# Side-chain replacements in a nanobody against bS18-alanine N-acetyltransferase

The nanobody covered a largely nonpolar, mostly helical surface, bordered by strand and loop residues, on the [ribosomal protein bS18]-alanine N-acetyltransferase of Gammaproteobacteria. All structures and binding effects described here were computed, and none was measured.

Target sequence: MVKSDFLVLRPMTEADLNAVYAIEKQVQYAPWSIPLFQEGLGRHLCTVAEYQHQIIGFSVVQFIVDEAHLLNIAIDPQYQKRGFAKVLLAKVFAQAQDKNASTLFLEVRQSNQRALAIYQMAGFNEIGLRKNYYPSPNGKEHAVIMAYMLF

Starting nanobody (VHH): QVQLQESGGGLVQAGGSLRLSCAASGNIGPWQPMGWYRQAPGKEREFVASIYFLDVTNYADSVKGRFTISRDNAKNTVYLQMNSLKPEDTAVYYCAVLKDYSYSRYRSYAYWGQGTQVTVSS

Backbone model:
Amino acid sequence: MVKSDFLVLRPMTEADLNAVYAIEKQVQYAPWSIPLFQEGLGRHLCTVAEYQHQIIGFSVVQFIVDEAHLLNIAIDPQYQKRGFAKVLLAKVFAQAQDKNASTLFLEVRQSNQRALAIYQMAGFNEIGLRKNYYPSPNGKEHAVIMAYMLF
Amino acid sequence: QVQLQESGGGLVQAGGSLRLSCAASGNIGPWQPMGWYRQAPGKEREFVASIYFLDVTNYADSVKGRFTISRDNAKNTVYLQMNSLKPEDTAVYYCAVLKDYSYSRYRSYAYWGQGTQVTVSS
């Protein structure tokens, strides 16, 4: 059962970075560093998801002219499969629309079939491939490039 | 901006069913959270159900198992299927667009419909 009545989405701050990094380390083979998240606070639209006063997820969106780029999105493994990722993704769409972006882009590991399925259901289309983009235990892995036309 | 028009209300006997519809006009994407609220005479407006992106749903305890919220993005319409209706369900039902994408009791509402009457007789 989704316990969504107490999920809060708010701007990320310096004070959140240790918790954000702890989640990032759990979900990524090649996690972002704390300095990269810090740089993002000044350059990007960074959001945390709180549940019962605990940070359980985050997103980072970059805006370049009329393009929005979802650079990172994650939910703490203990809180996955409860609909929280979908709520956070909805916020990302709203942020892109509010900034009058024409297109929302993302990149996802080719092996990440669950994320690919979620993005396809959300209306993203595959538009390309970045060969050998992501580090992996077996060398490098392709990134699938996906786009959503907001207009 | 966004206009909301509820329909499907009416008079029904206890144990019966009704399906409410809420047609939204204007620029509203499938990611926009929407909900149903109701107000009985002499009472405060109360939460009934909400639907978030990709069909994440939430229900008031009093309607769980009897009511189902759903969404047709192609028609820009949200539905409330109400089964096993009781006289206590008698109220004006309002559709709303939720401004806040957070799931909390502290909800901001961007737009409201005018409401549709549901009357459940014994």

Residues are numbered sequentially along each chain, without an antibody scheme. In the starting model, W31 of the binder's CDR1 lay against target A90, F93, A94, Q97, Y148 and L150. From CDR2, F53, L54 and V56 covered the adjoining surface, out to target G83 and M121. In CDR3, Y101 rested on target K91 and A94, while S102 and Y103 ran alongside target L7 to L9.

Each candidate carried one replacement in the binder and was compared with the reference, meaning the best design up to that point, initially the starting nanobody.

1. W31→H in CDR1 gave a large predicted loss. The tryptophan had spread across the target from A90 and F93 to Y148 and L150, and had hydrogen-bonded to Q97. The histidine variant could not be placed reliably, but its smaller, more polar ring probably could not cover so broad a nonpolar patch.

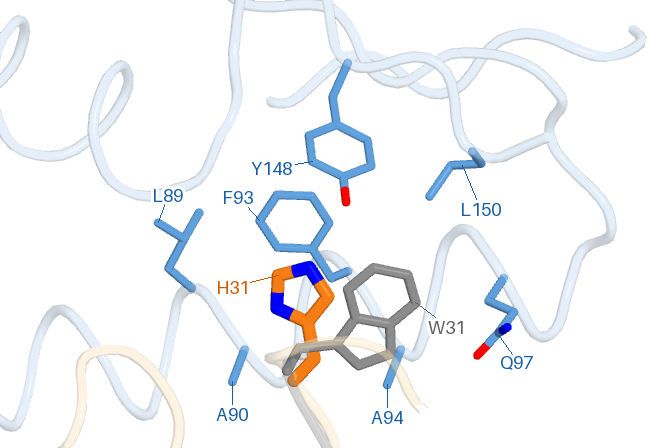
W31→H laid onto the reference pose near target F93, Q97, Y148 and L150, with the old side chain gray, the new one orange and target residues blue. The close-ups each come from a single predicted structure, whose polar contacts are dashed; the text goes by what most predictions agree on, which may be fewer bonds.

2. With F53→Y in CDR2, the modelled interface deteriorated sharply. The phenylalanine had sat among target L89, A90, F93 and A122, all nonpolar, and no dependable pose emerged for tyrosine. The added hydroxyl may have lacked room, or been buried without a hydrogen-bond partner.

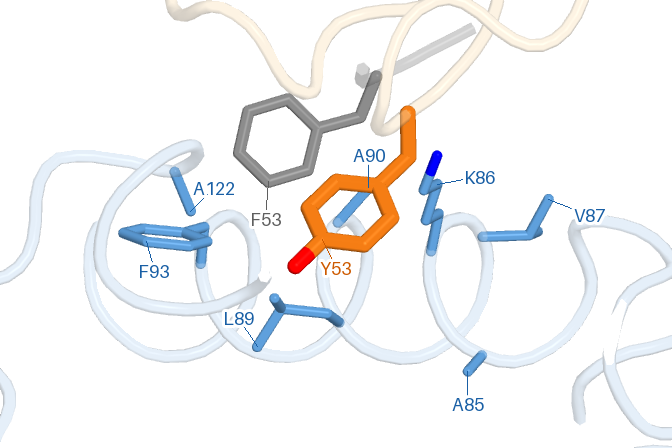
F53→Y superimposed on the reference pose, with target L89, A90, F93 and A122.

3. S102→Y in CDR3 made a poorer predicted binder. The serine had touched target V8 and formed a hydrogen bond to the backbone of L9. The variant's binding geometry was uncertain, though a bulky ring would plausibly hinder such a close approach to the target strand.

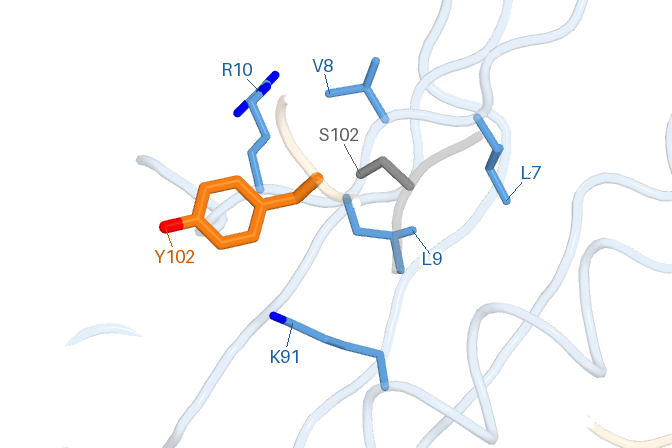
S102→Y beside target L7, V8, L9, R10 and K91.

4. V56→I in CDR2 was expected to reduce affinity. Valine had rested against target G83 and K86, and the isoleucine variant had no reliable placement. Since isoleucine keeps the branched, nonpolar character and adds only one carbon, space may have been limited here.

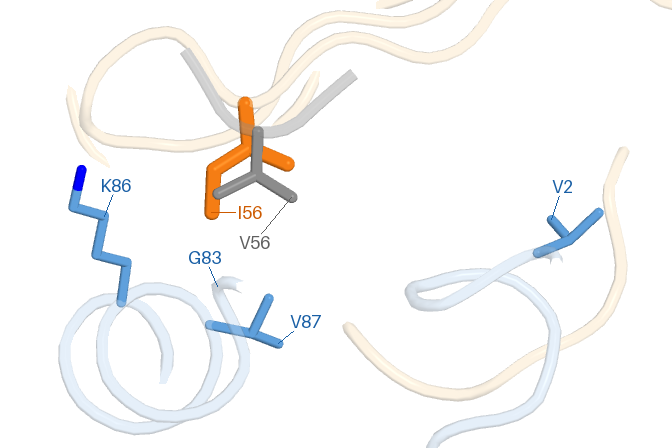
V56→I with target V2, G83, K86 and V87.

5. A predicted loss followed S102→K in CDR3. The model left it unclear how the lysine variant would sit, and so whether the hydrogen bond to target L9 survived. A flexible, charged side chain had now fared poorly like the aromatic one, suggesting that serine's small size and short hydrogen-bonding reach suited the site.

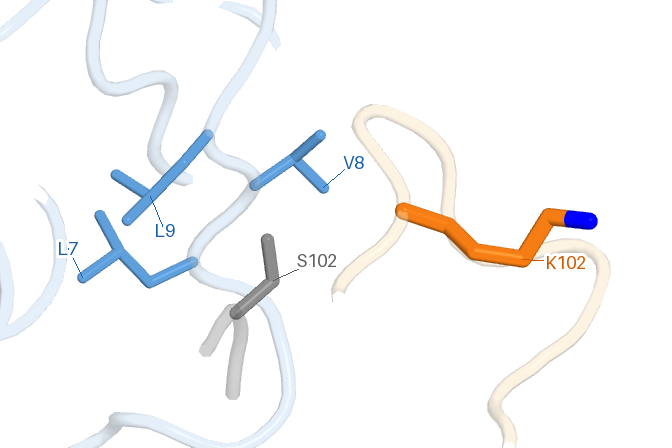
S102→K laid onto the reference pose alongside target L7, V8 and L9.

6. With Y103→I in CDR3, the modelled interface improved, and this candidate became the reference. Isoleucine kept tyrosine's contact with target L7, including the hydrogen bond between the two backbones, and also reached target V87. A branched aliphatic side chain probably fitted these aliphatic neighbours better. Elsewhere, binder W31 lost its hydrogen bond to target Q97, so that bond appeared dispensable.

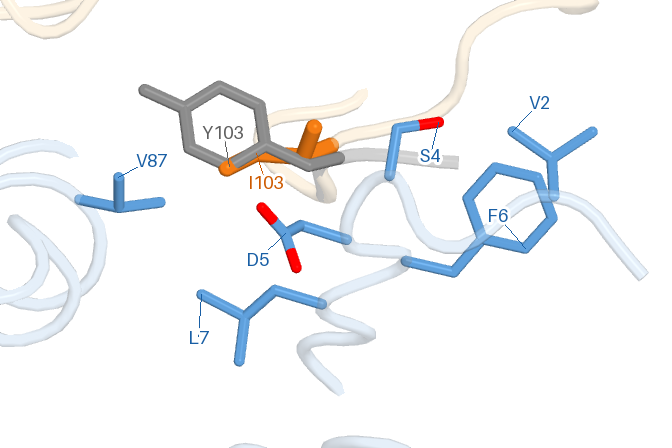
Y103→I near target F6, L7 and V87.

7. Y106→N in CDR3 produced a better predicted binder and was carried forward. Tyrosine had only grazed target V2, and asparagine made no lasting contact with the target. Binder R105 also lost its packing against target F6. These contacts did not explain the gain.

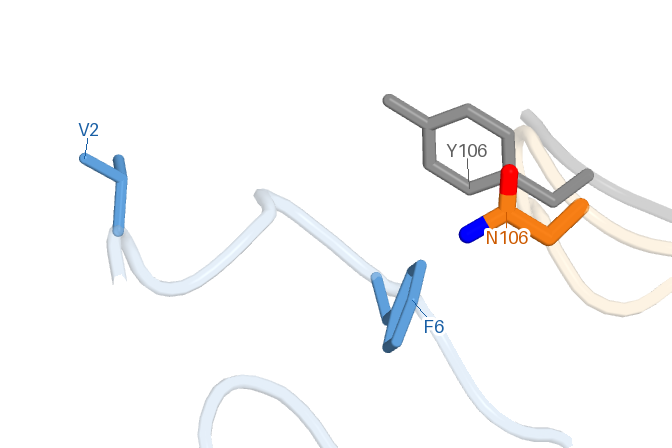
Y106→N with target V2 and F6.

8. F53→N in CDR2 was expected to reduce affinity greatly. No trustworthy pose was found for the variant. A short, polar amide would be a poor substitute for the phenyl ring among target L89, A90, F93 and A122, probably filling less space while being costly to strip of water.

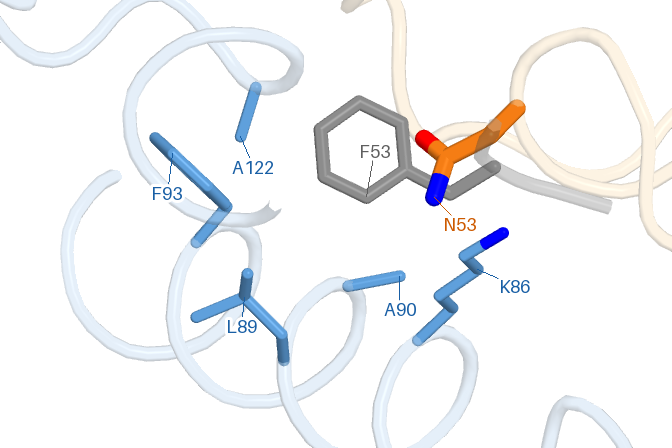
F53→N overlaid on the reference pose among target L89, A90, F93 and A122.

9. G29→P in CDR1 brought a predicted gain and joined I103 and N106 in the reference. Glycine had made no persistent target contact, and proline merely brushed target Q97. So light a touch seemed insufficient to account for the result. Proline restricts the backbone, and it may have steadied the loop that presented binder W31.

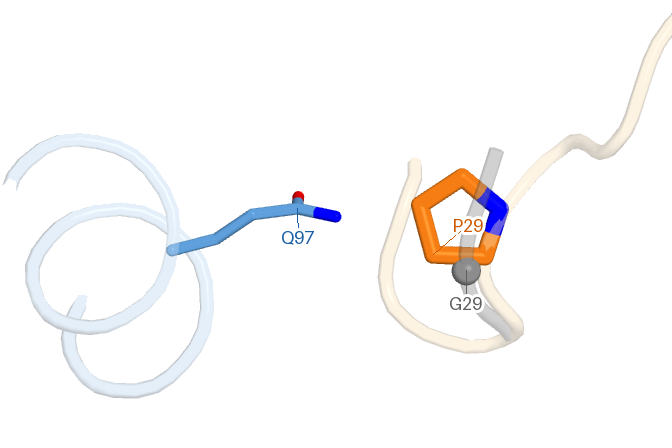
G29→P next to target Q97.

10. R105→P in CDR3 left predicted binding about the same, and the reference kept arginine. The arginine had only skimmed target F6, whereas proline settled against both M1 and F6. Extra contact near the target's N-terminus apparently offered little net benefit.

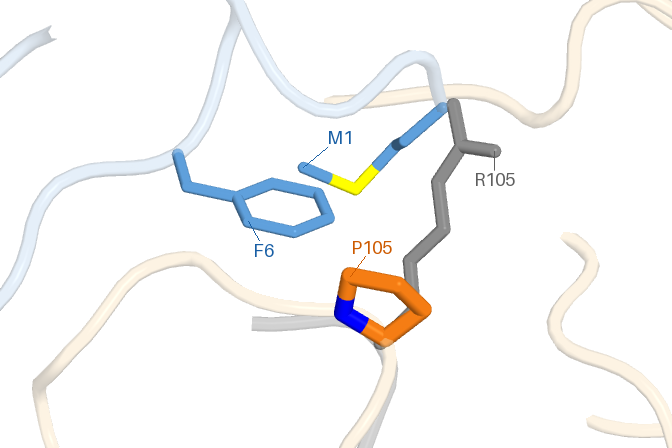
R105→P with target M1 and F6.

11. P29→T in CDR1 made a much poorer predicted binder. Threonine touched target Q97 as lightly as proline had, so the contacts gave no explanation. The order of preference was consistent with an effect on loop shape: proline may have favored a conformation that flexible glycine could adopt and β-branched threonine resisted.

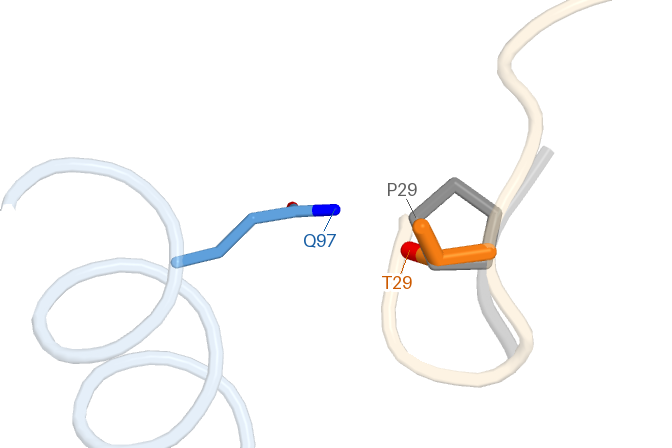
P29→T next to target Q97.

12. Y52→I in CDR2 led to a large predicted loss. Both side chains lay against target V87, so no change of partner accounted for it. The aromatic ring may have covered that residue more effectively or supported the neighbouring binder residues. The same exchange had helped at binder position 103, which showed how much its effect depended on the surroundings.

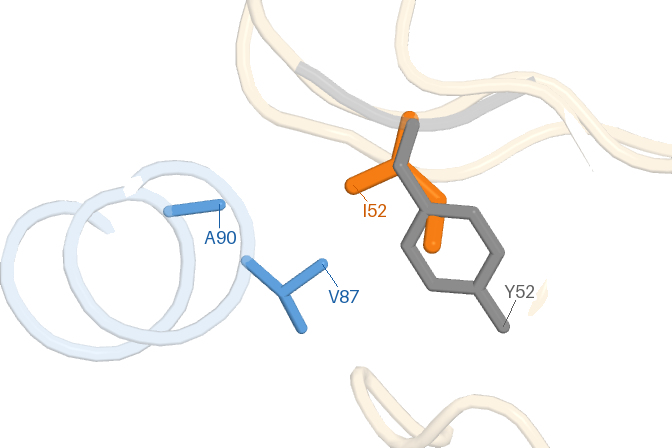
Y52→I beside target V87 and A90.

13. The modelled interface deteriorated with V56→Y in CDR2. In the reference, valine contacted target G83, K86 and V87, while tyrosine kept G83 and V87 but lost K86. Together with the isoleucine result, this suggested that a compact side chain fitted best at the start of this target helix.

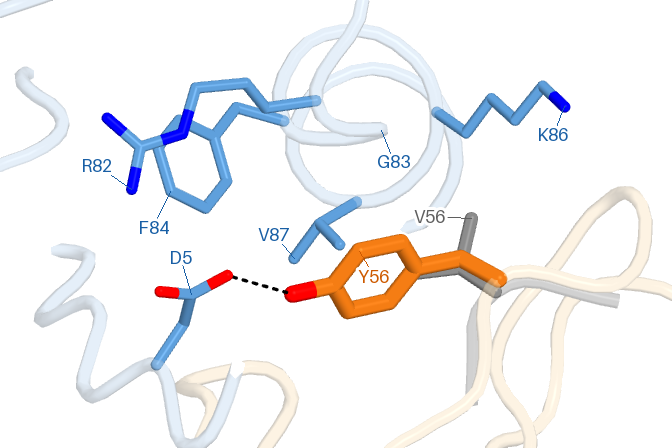
V56→Y near target G83, F84, K86 and V87.

14. L54→M in CDR2 was expected to leave affinity essentially unchanged and was not carried forward. Methionine retained leucine's contacts with target K86, M121 and A122 and extended to I118. The site seemed to accept either nonpolar side chain, with the added reach perhaps offset by the cost of ordering the more flexible methionine.

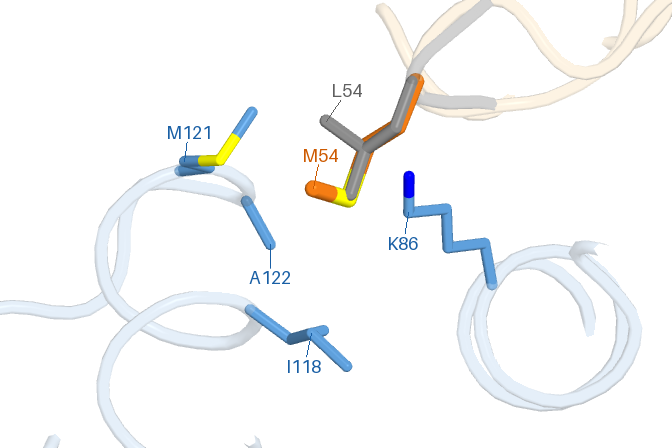
L54→M among target K86, I118, M121 and A122.

15. W31→T in CDR1 yielded a far poorer predicted binder. The variant could not be positioned with confidence, and threonine was presumably much too small to span target A90, F93, A94, Q97, Y148 and L150. Because the reference already lacked the hydrogen bond to Q97, the result pointed to broad packing as tryptophan's main contribution.

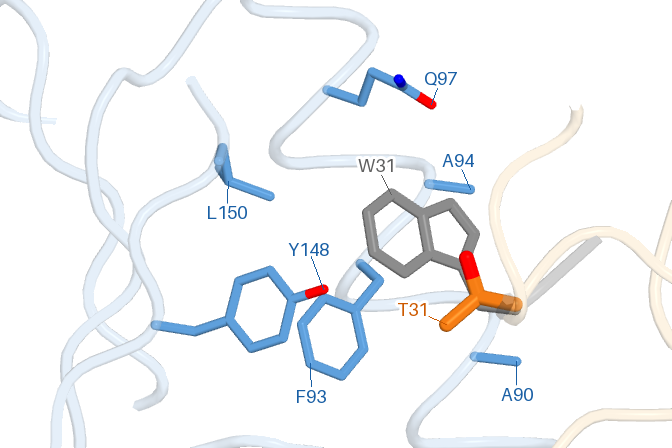
W31→T laid onto the reference pose against target A90, F93, A94, Q97, Y148 and L150.

16. F53→L in CDR2 made no appreciable difference to predicted binding, so phenylalanine stayed. Leucine held the contacts with target L89, A90 and F93 and gave up A122. Set against the tyrosine and asparagine results, this implied that the site needed a sizeable, wholly nonpolar side chain, which did not have to be aromatic.

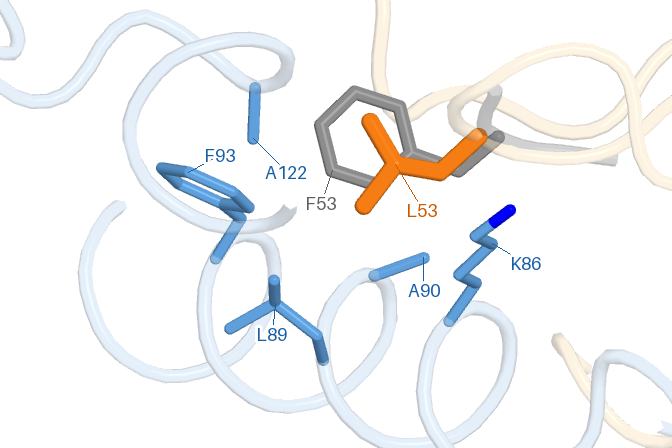
F53→L with target K86, L89, A90, F93 and A122.

17. With L54→P in CDR2, the modelled interface deteriorated severely. Leucine had reached target K86, M121 and A122, whereas the proline variant gave no reliable pose. Proline lacks the reach of leucine or methionine, and its constrained backbone may also have distorted the loop carrying binder Y52 and F53.

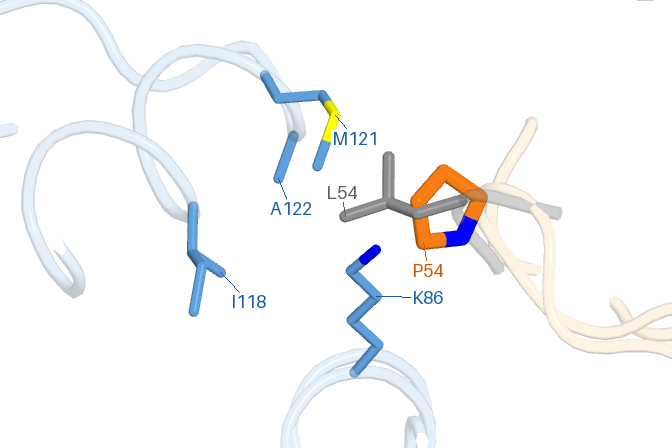
L54→P near target K86, I118, M121 and A122.

The best design overall was candidate 9, which combined Y103→I, Y106→N and G29→P. It was a far better predicted binder than the starting nanobody, and its interface was modelled with confidence.

Final sequence: QVQLQESGGGLVQAGGSLRLSCAASGNIPPWQPMGWYRQAPGKEREFVASIYFLDVTNYADSVKGRFTISRDNAKNTVYLQMNSLKPEDTAVYYCAVLKDYSISRNRSYAYWGQGTQVTVSS

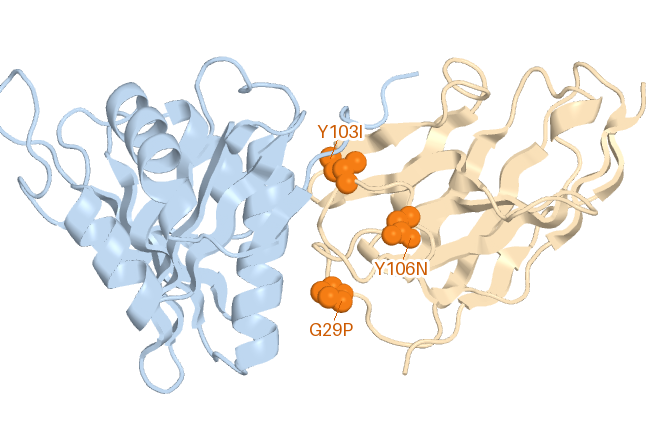
The whole final complex, with the target pale blue, the binder pale orange and the side chains that differ from the start as orange spheres.

On this target, the predictions favored close nonpolar packing across the helical surface. The binder did best with tryptophan at 31, over the patch around target F93, Y148 and L150, and with tyrosine at 52, against target V87. Binder position 53 accepted phenylalanine or leucine, 54 accepted leucine or methionine, and 56 preferred compact valine. In CDR3, the models favored a small serine at 102, bonded to the backbone of target L9, and isoleucine at 103, which paired its backbone with target L7 while reaching V87. Binder Y101 covered target A90, K91 and A94 but was never varied. At the margins, proline at binder position 29 and asparagine at 106 were preferred despite making little or no contact.

The predictions disfavored smaller side chains at binder position 31, isoleucine at 52, polar groups at 53, added bulk at 56 or 102, proline at 54 and threonine at 29. Extra contacts alone, as at 54 and 105, were not enough to enhance expected affinity.